# Changing a minibinder against an MmcQ/YjbR family protein

The target is an MmcQ/YjbR family DNA-binding protein from Actinomycetota, possibly a single domain of it.

Target sequence: MRARELRALCLEFNAAVEEFPFGPETSVFKVLGKMFALSALDGTPLTVNLKCDPDDAIRLREEHPAIAPGYHMNKRHWNTVTVGELPDRMVRELVEDSYDLVVAGLPRAERLRLDRG

Starting design, an 88-residue minibinder: SERTYTLAEVIAAFKKALEKLAARKGIPVQIFYEDDAYASALEMIRNVFKENGGTISDEKAVDLIRSLMSFFEEPDDVEDIDIEALLQ

Every structure and outcome here comes from computer prediction, with nothing measured.

The starting design meets the target with its third and fourth helices and the loop that follows them. Its Met44, Val48, Leu64, Ser67, Leu68 and Phe71 gather around the target's Phe22, and Phe71 also reaches the target's Met35, Leu38 and Met73. Around this patch, the binder's acidic side chains form salt bridges with the target's Lys30, Lys34 and Lys75.

Each mutant changes the binder and is built on, and compared with, the best design so far, called the template.

1. Predicted binding after changing methionine 44 to arginine is on par with that of the template, which stays as it is. Both side chains lie against the target's Phe22, so arginine's long carbon stem can probably stand in for methionine.

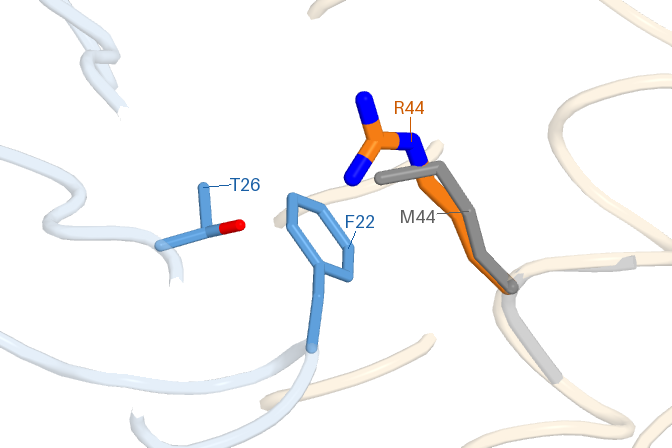
Methionine 44 to arginine near the target's Phe22 and Thr26, with the old side chain in gray, the new one in orange and target residues in blue. These views use one predicted model apiece and draw its polar contacts as dashes; the text follows the consensus of the predictions, so the two can differ.

2. For serine 40 to asparagine, phenylalanine 71 to tyrosine and glutamate 74 to lysine, predicted binding is far lower. The mutant has no reliable placement on the target. In the template, Ser40 hydrogen bonds to the target's His72, Glu74 touches its His77, and Phe71 sits among nonpolar side chains. A tyrosine hydroxyl may fit poorly there, but any of the changes could be responsible.

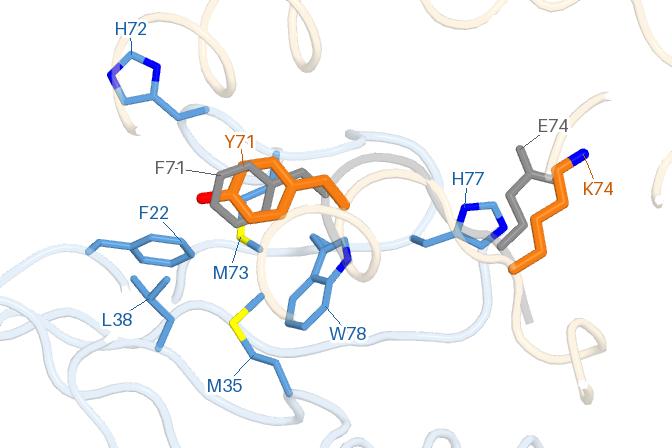
Phenylalanine 71 to tyrosine and glutamate 74 to lysine, with the target's Phe22, Met35, Leu38, Met73 and His77.

3. Modeling suggests that, on changing serine 67 to aspartate and glutamate 73 to aspartate, the binder loses affinity. Its position becomes uncertain. Ser67 lies against the target's Pro21 and Phe22, where a charge may be costly to bury, and the shorter Asp73 might not keep Glu73's salt bridge with the target's Lys34.

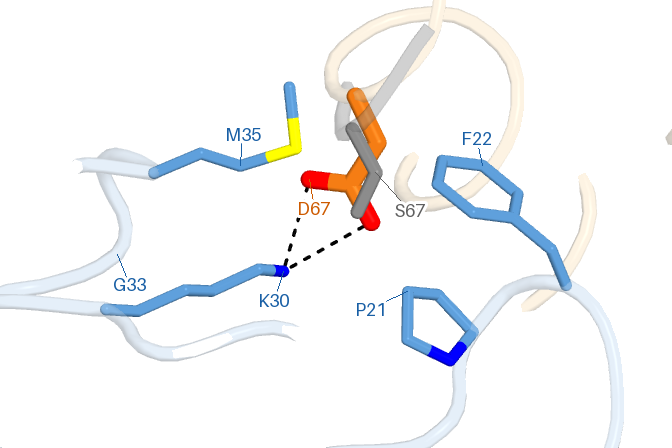
Serine 67 to aspartate, with the target's Pro21, Phe22, Lys30 and Met35.

4. With aspartate 77 changed to glycine, predicted binding is stronger, and this mutant becomes the template. Asp77 has no lasting contact with the target, whereas Gly77 makes a backbone-to-backbone hydrogen bond with the target's Gly105. Glycine's flexibility and small size probably let the loop approach closely, although the binder's Pro75 leaves the target's His77.

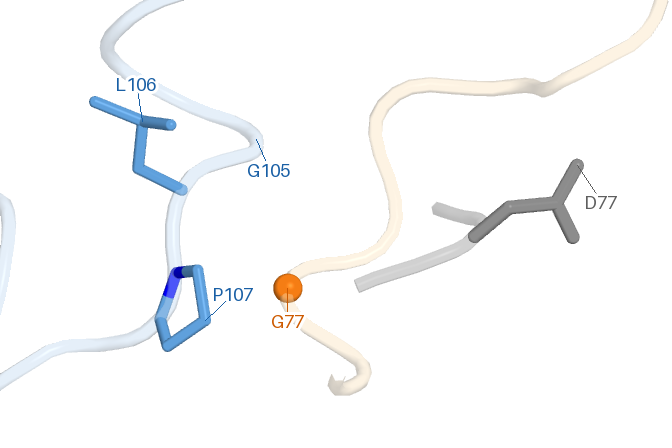
Aspartate 77 to glycine near the target's Gly105, Leu106 and Pro107, with the old binder laid onto the new pose.

5. Changing aspartate 36 to glutamate, serine 67 to threonine and aspartate 76 to lysine decreases predicted affinity. Glu36 keeps the salt bridge with the target's Lys75, and Thr67 adds contact with its Val28 and Lys30. Lys76, like the aspartate, only grazes the target. The binder's Gly77 loses its backbone bond, which may outweigh the added packing.

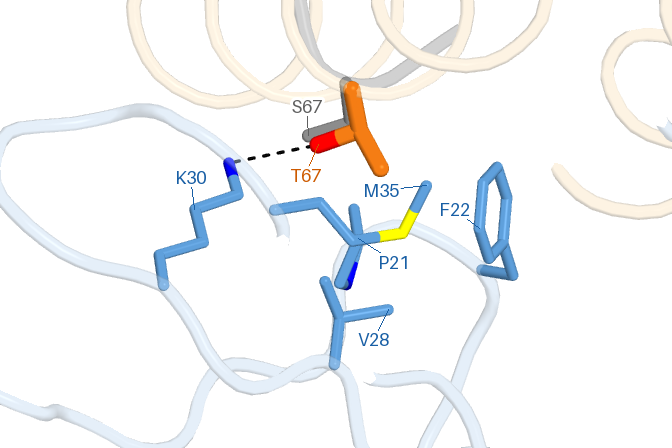
Serine 67 to threonine, with the target's Pro21, Phe22, Val28, Lys30 and Met35.

6. Predicted binding after changing only aspartate 76 to lysine is worse than the template's. Asp76 brushes the target's Gly105, and Lys76 brushes both that residue and Leu101, which explains little. The result does suggest that this lysine contributes to the previous mutant's loss.

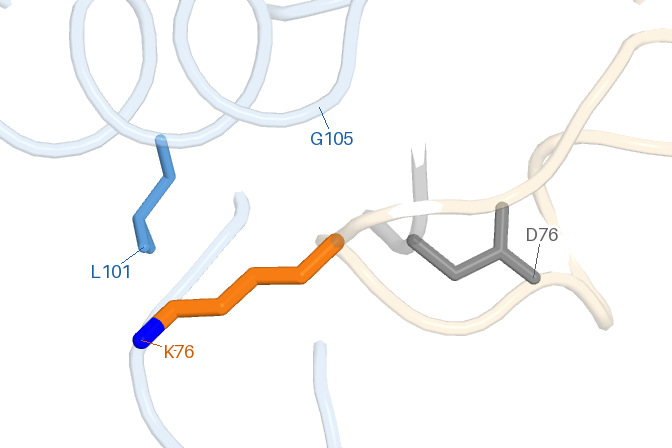
Aspartate 76 to lysine, with the target's Leu101 and Gly105.

7. For aspartate 36 to glutamine, leucine 64 to aspartate and proline 75 to glutamate, computed binding is much lower. No dependable complex emerges. The mutant removes the charge that pairs with the target's Lys75 and puts acids where nonpolar residues meet the target's Phe22 and Leu101. A charge beside Phe22 is a plausible culprit, though it is not tested alone.

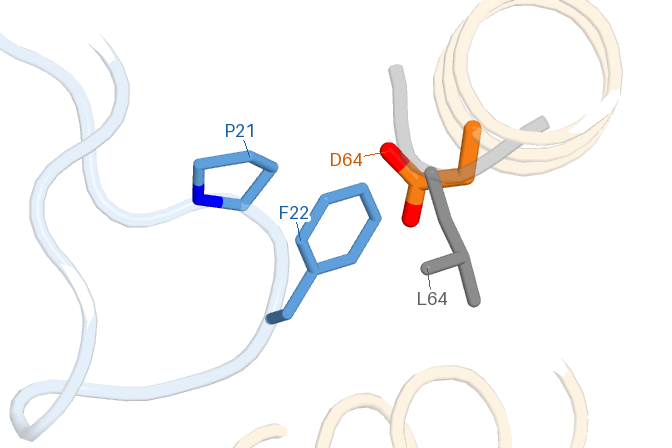
Leucine 64 to aspartate, with the target's Pro21 and Phe22.

8. Modeling suggests that, with glutamate 2 to asparagine, serine 70 to aspartate and glutamate 73 to glutamine, the binder gains affinity. All three enter the template. Ser70 touches the target's Met35 and bonds with Trp78; Asp70 lies against Lys34 and Met35, forming a salt bridge with the first and a hydrogen bond to the backbone of the second. Gln73 trades a salt bridge with that lysine for a hydrogen bond, and position 2 stays out of contact. Moving the acid onto the helix may hold Lys34 better, but the credit is shared.

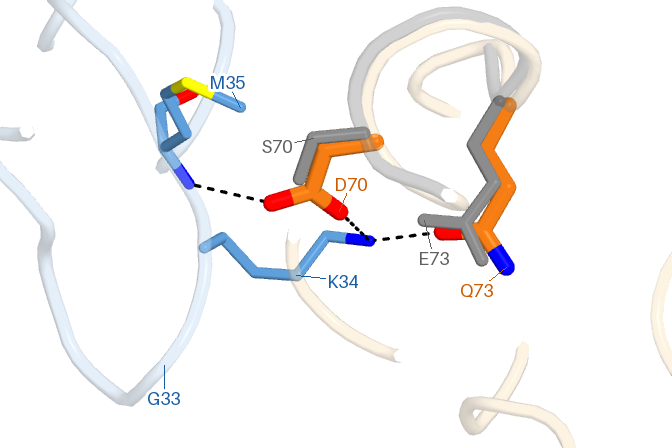
Serine 70 to aspartate and glutamate 73 to glutamine, with the target's Gly33, Lys34 and Met35.

9. With glutamate 51 to tryptophan, serine 67 to isoleucine and proline 75 to leucine in place, predicted binding is far weaker. Trp51 reaches the target's Pro24 and ends a like-charge pairing with its Glu25, while Leu75 shifts from the target's Leu101 to Lys51, Pro54 and His77. Ile67 adds packing but cannot keep serine's hydrogen bond to the target's Lys30. The binder's Phe71 loses touch with Phe22, and Asp70 loses its packing, so the added bulk may unseat the helix.

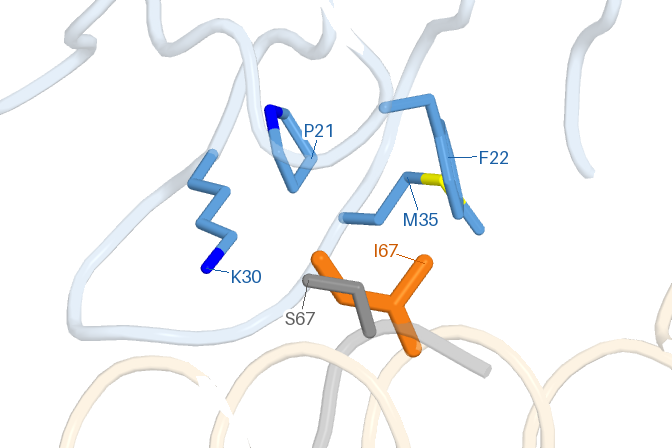
Serine 67 to isoleucine, with the target's Pro21, Phe22, Lys30 and Met35.

10. Changing serine 67 to threonine and glutamine 73 to proline increases predicted affinity, giving a new template. Thr67 keeps the hydrogen bond to the target's Lys30 and extends its packing to that residue and Val28. Pro73 gives up glutamine's bond to the target's Lys34 and rests against Asn74. The loop rearranges: its Glu74 now pairs with Lys34 and its Asp76 settles against Gly105, while contacts with the target's His77, Leu101 and Pro107 go. Threonine also appears in mutant 5, which loses ground, so its benefit alone is uncertain.

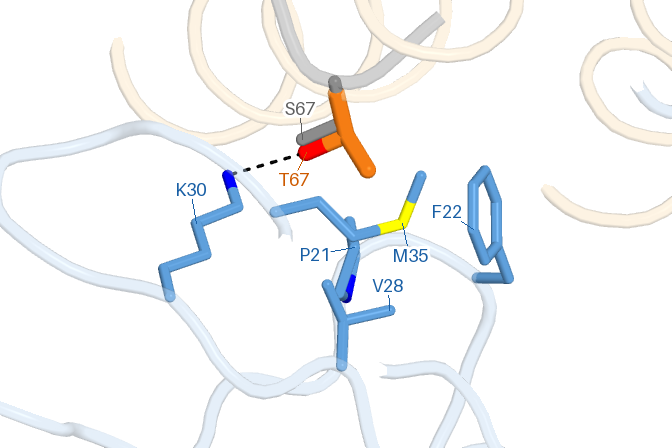
Serine 67 to threonine beside the target's Pro21, Phe22, Val28, Lys30 and Met35.

11. Predicted binding after valine 48 to leucine and proline 73 to arginine is far worse than the template's. Leu48 still meets the target's Phe22. Arg73 replaces proline's contact with the target's Asn74 with a positive charge near Lys34, and the binder's Asp70 and Glu74 both lose their salt bridges to that lysine. Repulsion is a likely factor, despite new salt bridges elsewhere.

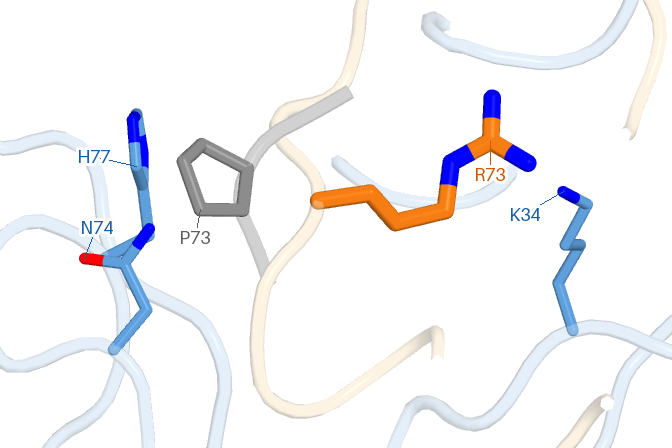
Proline 73 to arginine, with the target's Lys34, Asn74 and His77.

12. For aspartate 63 to glutamate, leucine 68 to lysine and phenylalanine 71 to leucine, predicted binding is sharply lower. The model cannot place this mutant with confidence. The changes lengthen the acid paired with the target's Lys30, put a charge beside its Phe22 and shrink the ring that spans its nonpolar patch. The last two look most disruptive.

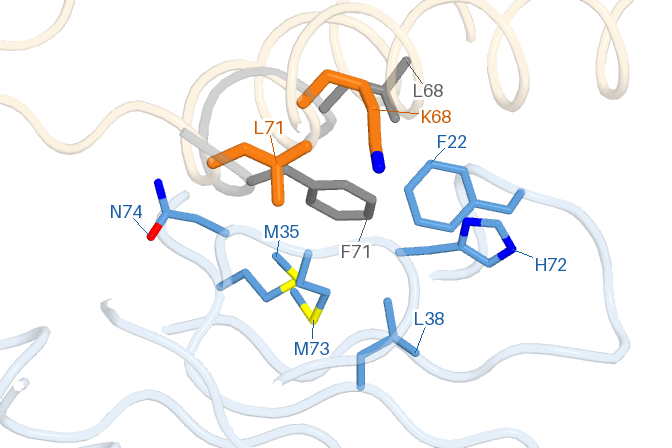
Phenylalanine 71 to leucine and leucine 68 to lysine, with the target's Phe22, Met35, Leu38 and Met73.

13. Modeling suggests that, with glutamine 30 to glutamate, methionine 44 to arginine and aspartate 63 to asparagine, the binder retains its affinity. The template is kept. Position 30 stays out of contact, and Arg44 again lies against the target's Phe22. Asp63 pairs with the target's Lys30 but sits near its acidic Glu19, whereas Asn63 hydrogen bonds to both. Losing an attraction and a repulsion may roughly cancel out.

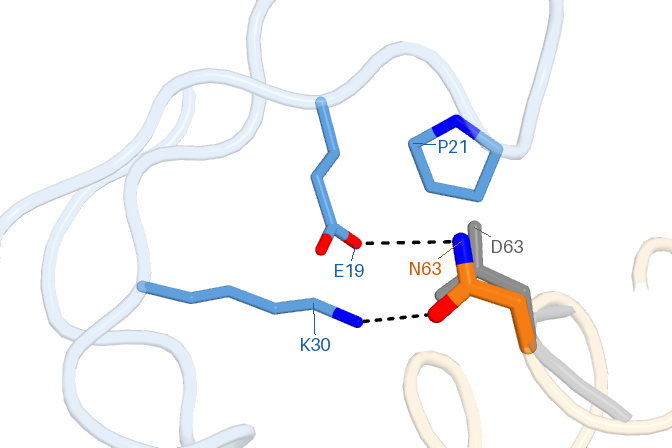
Aspartate 63 to asparagine, with the target's Glu19, Pro21 and Lys30.

14. With leucine 68 changed to phenylalanine, predicted binding is far weaker. Both side chains touch the target's Phe22, so the contacts do not explain the drop. The larger, stiffer ring may crowd a spot that leucine already fills.

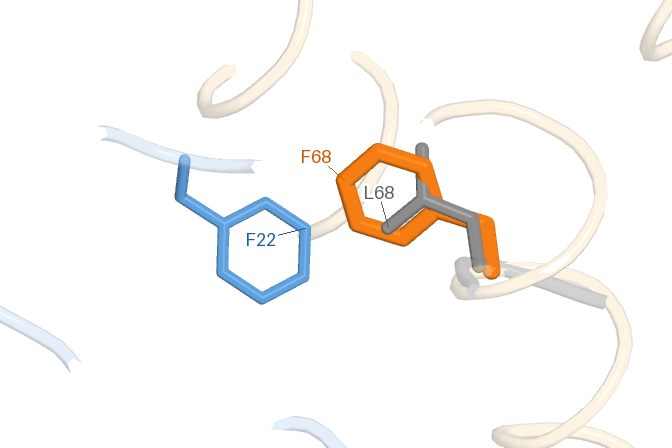
Leucine 68 to phenylalanine, with the target's Phe22.

15. Changing proline 73 to glutamate, valine 78 to alanine and aspartate 80 to asparagine greatly decreases predicted affinity. Glu73 regains a salt bridge with the target's Lys34, but the binder's Glu74 and position 80 lose theirs, and its Asp76 leaves the target's Gly105. Position 78 only skims the target either way. Proline may matter for holding the loop's shape, though the lost charge at 80 could count too.

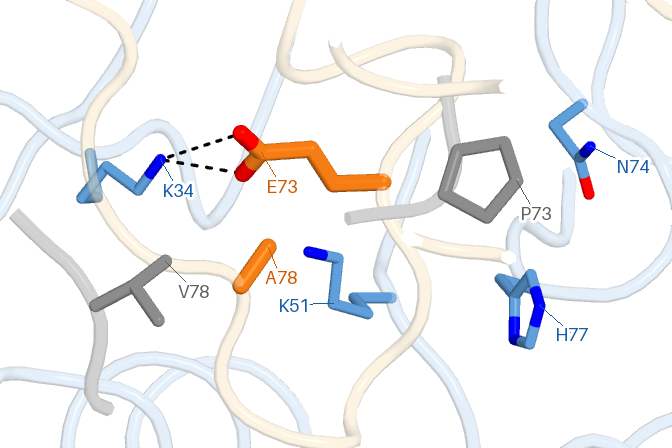
Proline 73 to glutamate and valine 78 to alanine, with the target's Lys34, Lys51, Asn74 and His77.

16. Predicted binding after changing glycine 77 to tryptophan is worse than the template's. The backbone bond to the target's Gly105 disappears, the binder's Asp76 loses its packing there, and tryptophan finds no lasting contact. Like the original aspartate, it seems to prevent the close approach that glycine allows.

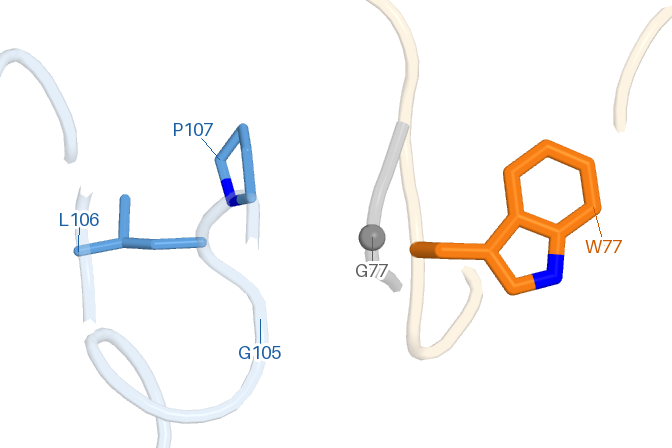
Glycine 77 to tryptophan, with the target's Gly105, Leu106 and Pro107.

17. For serine 40 to lysine, phenylalanine 71 to leucine and aspartate 80 to tryptophan, computed binding is far lower. No trustworthy arrangement is found. The mutant replaces the residues that bond to the target's His72, fill its nonpolar patch and help hold its Lys34. Every mutant that replaces Phe71 ends this way, though each carries other changes.

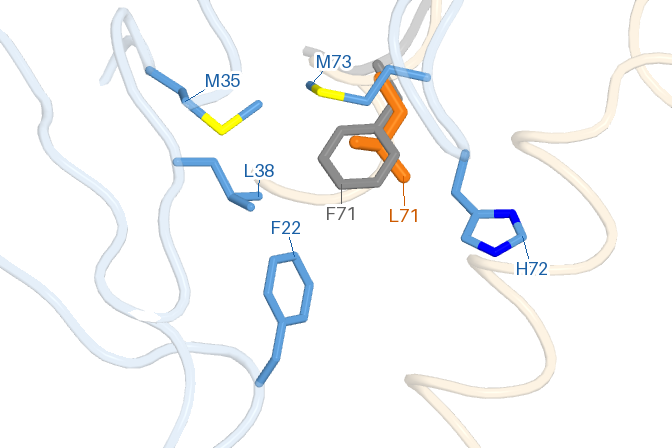
Phenylalanine 71 to leucine, with the target's Phe22, Met35, Leu38, His72 and Met73.

18. Modeling suggests that, on changing valine 78 to glutamate, the binder loses affinity. Both residues make only glancing contact with the target's Pro107, leaving the cause unclear. Another acid might unsettle an already acidic loop.

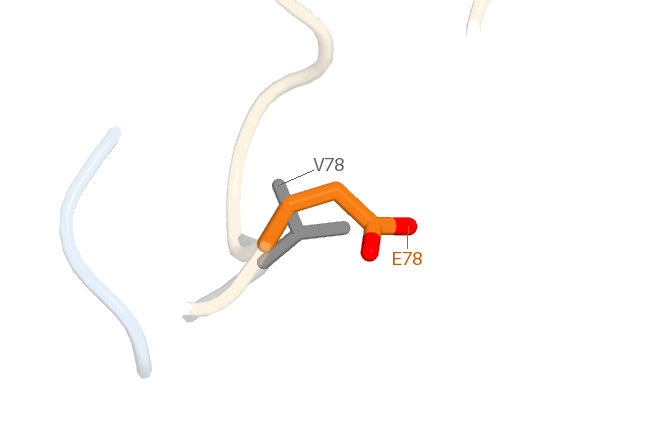
Valine 78 to glutamate, with no target residue close enough to be drawn.

19. With lysine 60 to glutamine and aspartate 76 to glycine in place, predicted binding is weaker. Gln60 loses lysine's light contact with the target's Phe20, Pro21 and Gly23, and Gly76 only brushes the target's Gly105, where aspartate rests against it. Either loss could contribute.

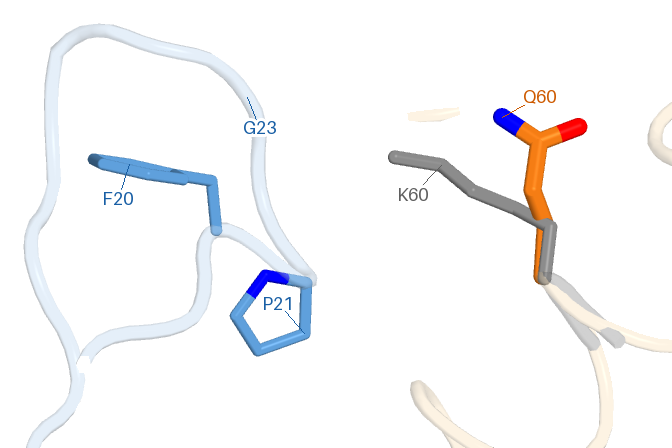
Lysine 60 to glutamine, with the target's Phe20, Pro21 and Gly23.

The best design overall is mutant 10, which carries Asn2, Thr67, Asp70, Pro73 and Gly77. It is predicted to bind far better than the starting design, with a confidently modelled interface.

Final sequence: SNRTYTLAEVIAAFKKALEKLAARKGIPVQIFYEDDAYASALEMIRNVFKENGGTISDEKAVDLIRTLMDFFPEPDGVEDIDIEALLQ

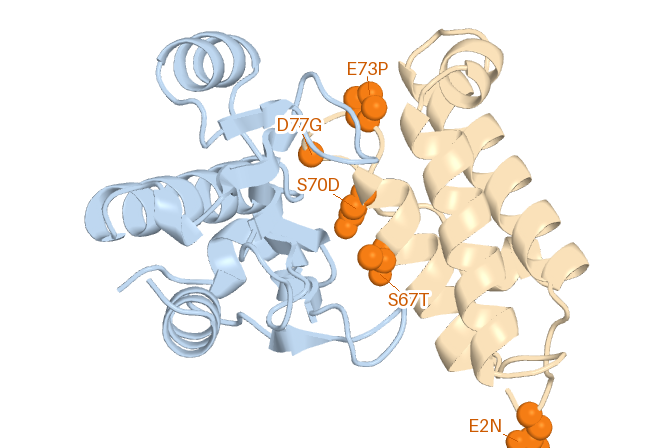
The final complex, with the target in pale blue, the binder in pale orange and the side chains that differ from the start as orange spheres.

The predictions favor a snug, largely nonpolar cradle for the target's Phe22, built from the binder's Met44, Val48, Leu64, Leu68 and Phe71. Position 44 tolerates arginine, but 68 prefers leucine to phenylalanine, and 71 appears to need phenylalanine. At 67 they favor a small side chain with a hydroxyl for the target's Lys30, with threonine in the best design. Position 63 can serve that lysine with aspartate or asparagine, and a small serine at 40 meets the target's His72.

Around the target's Lys34, they favor acids at binder positions 70, 74 and 80, with proline at 73. Further along the loop, they favor Asp76, Val78 and a glycine at 77 that can bond to the backbone of the target's Gly105.

The changes to avoid, judging partly from mutants with several at once, are charges at 64, 67 or 68, extra bulk at 67, 68 or 77, positive residues at 73, 74 or 76, and an acid at 78.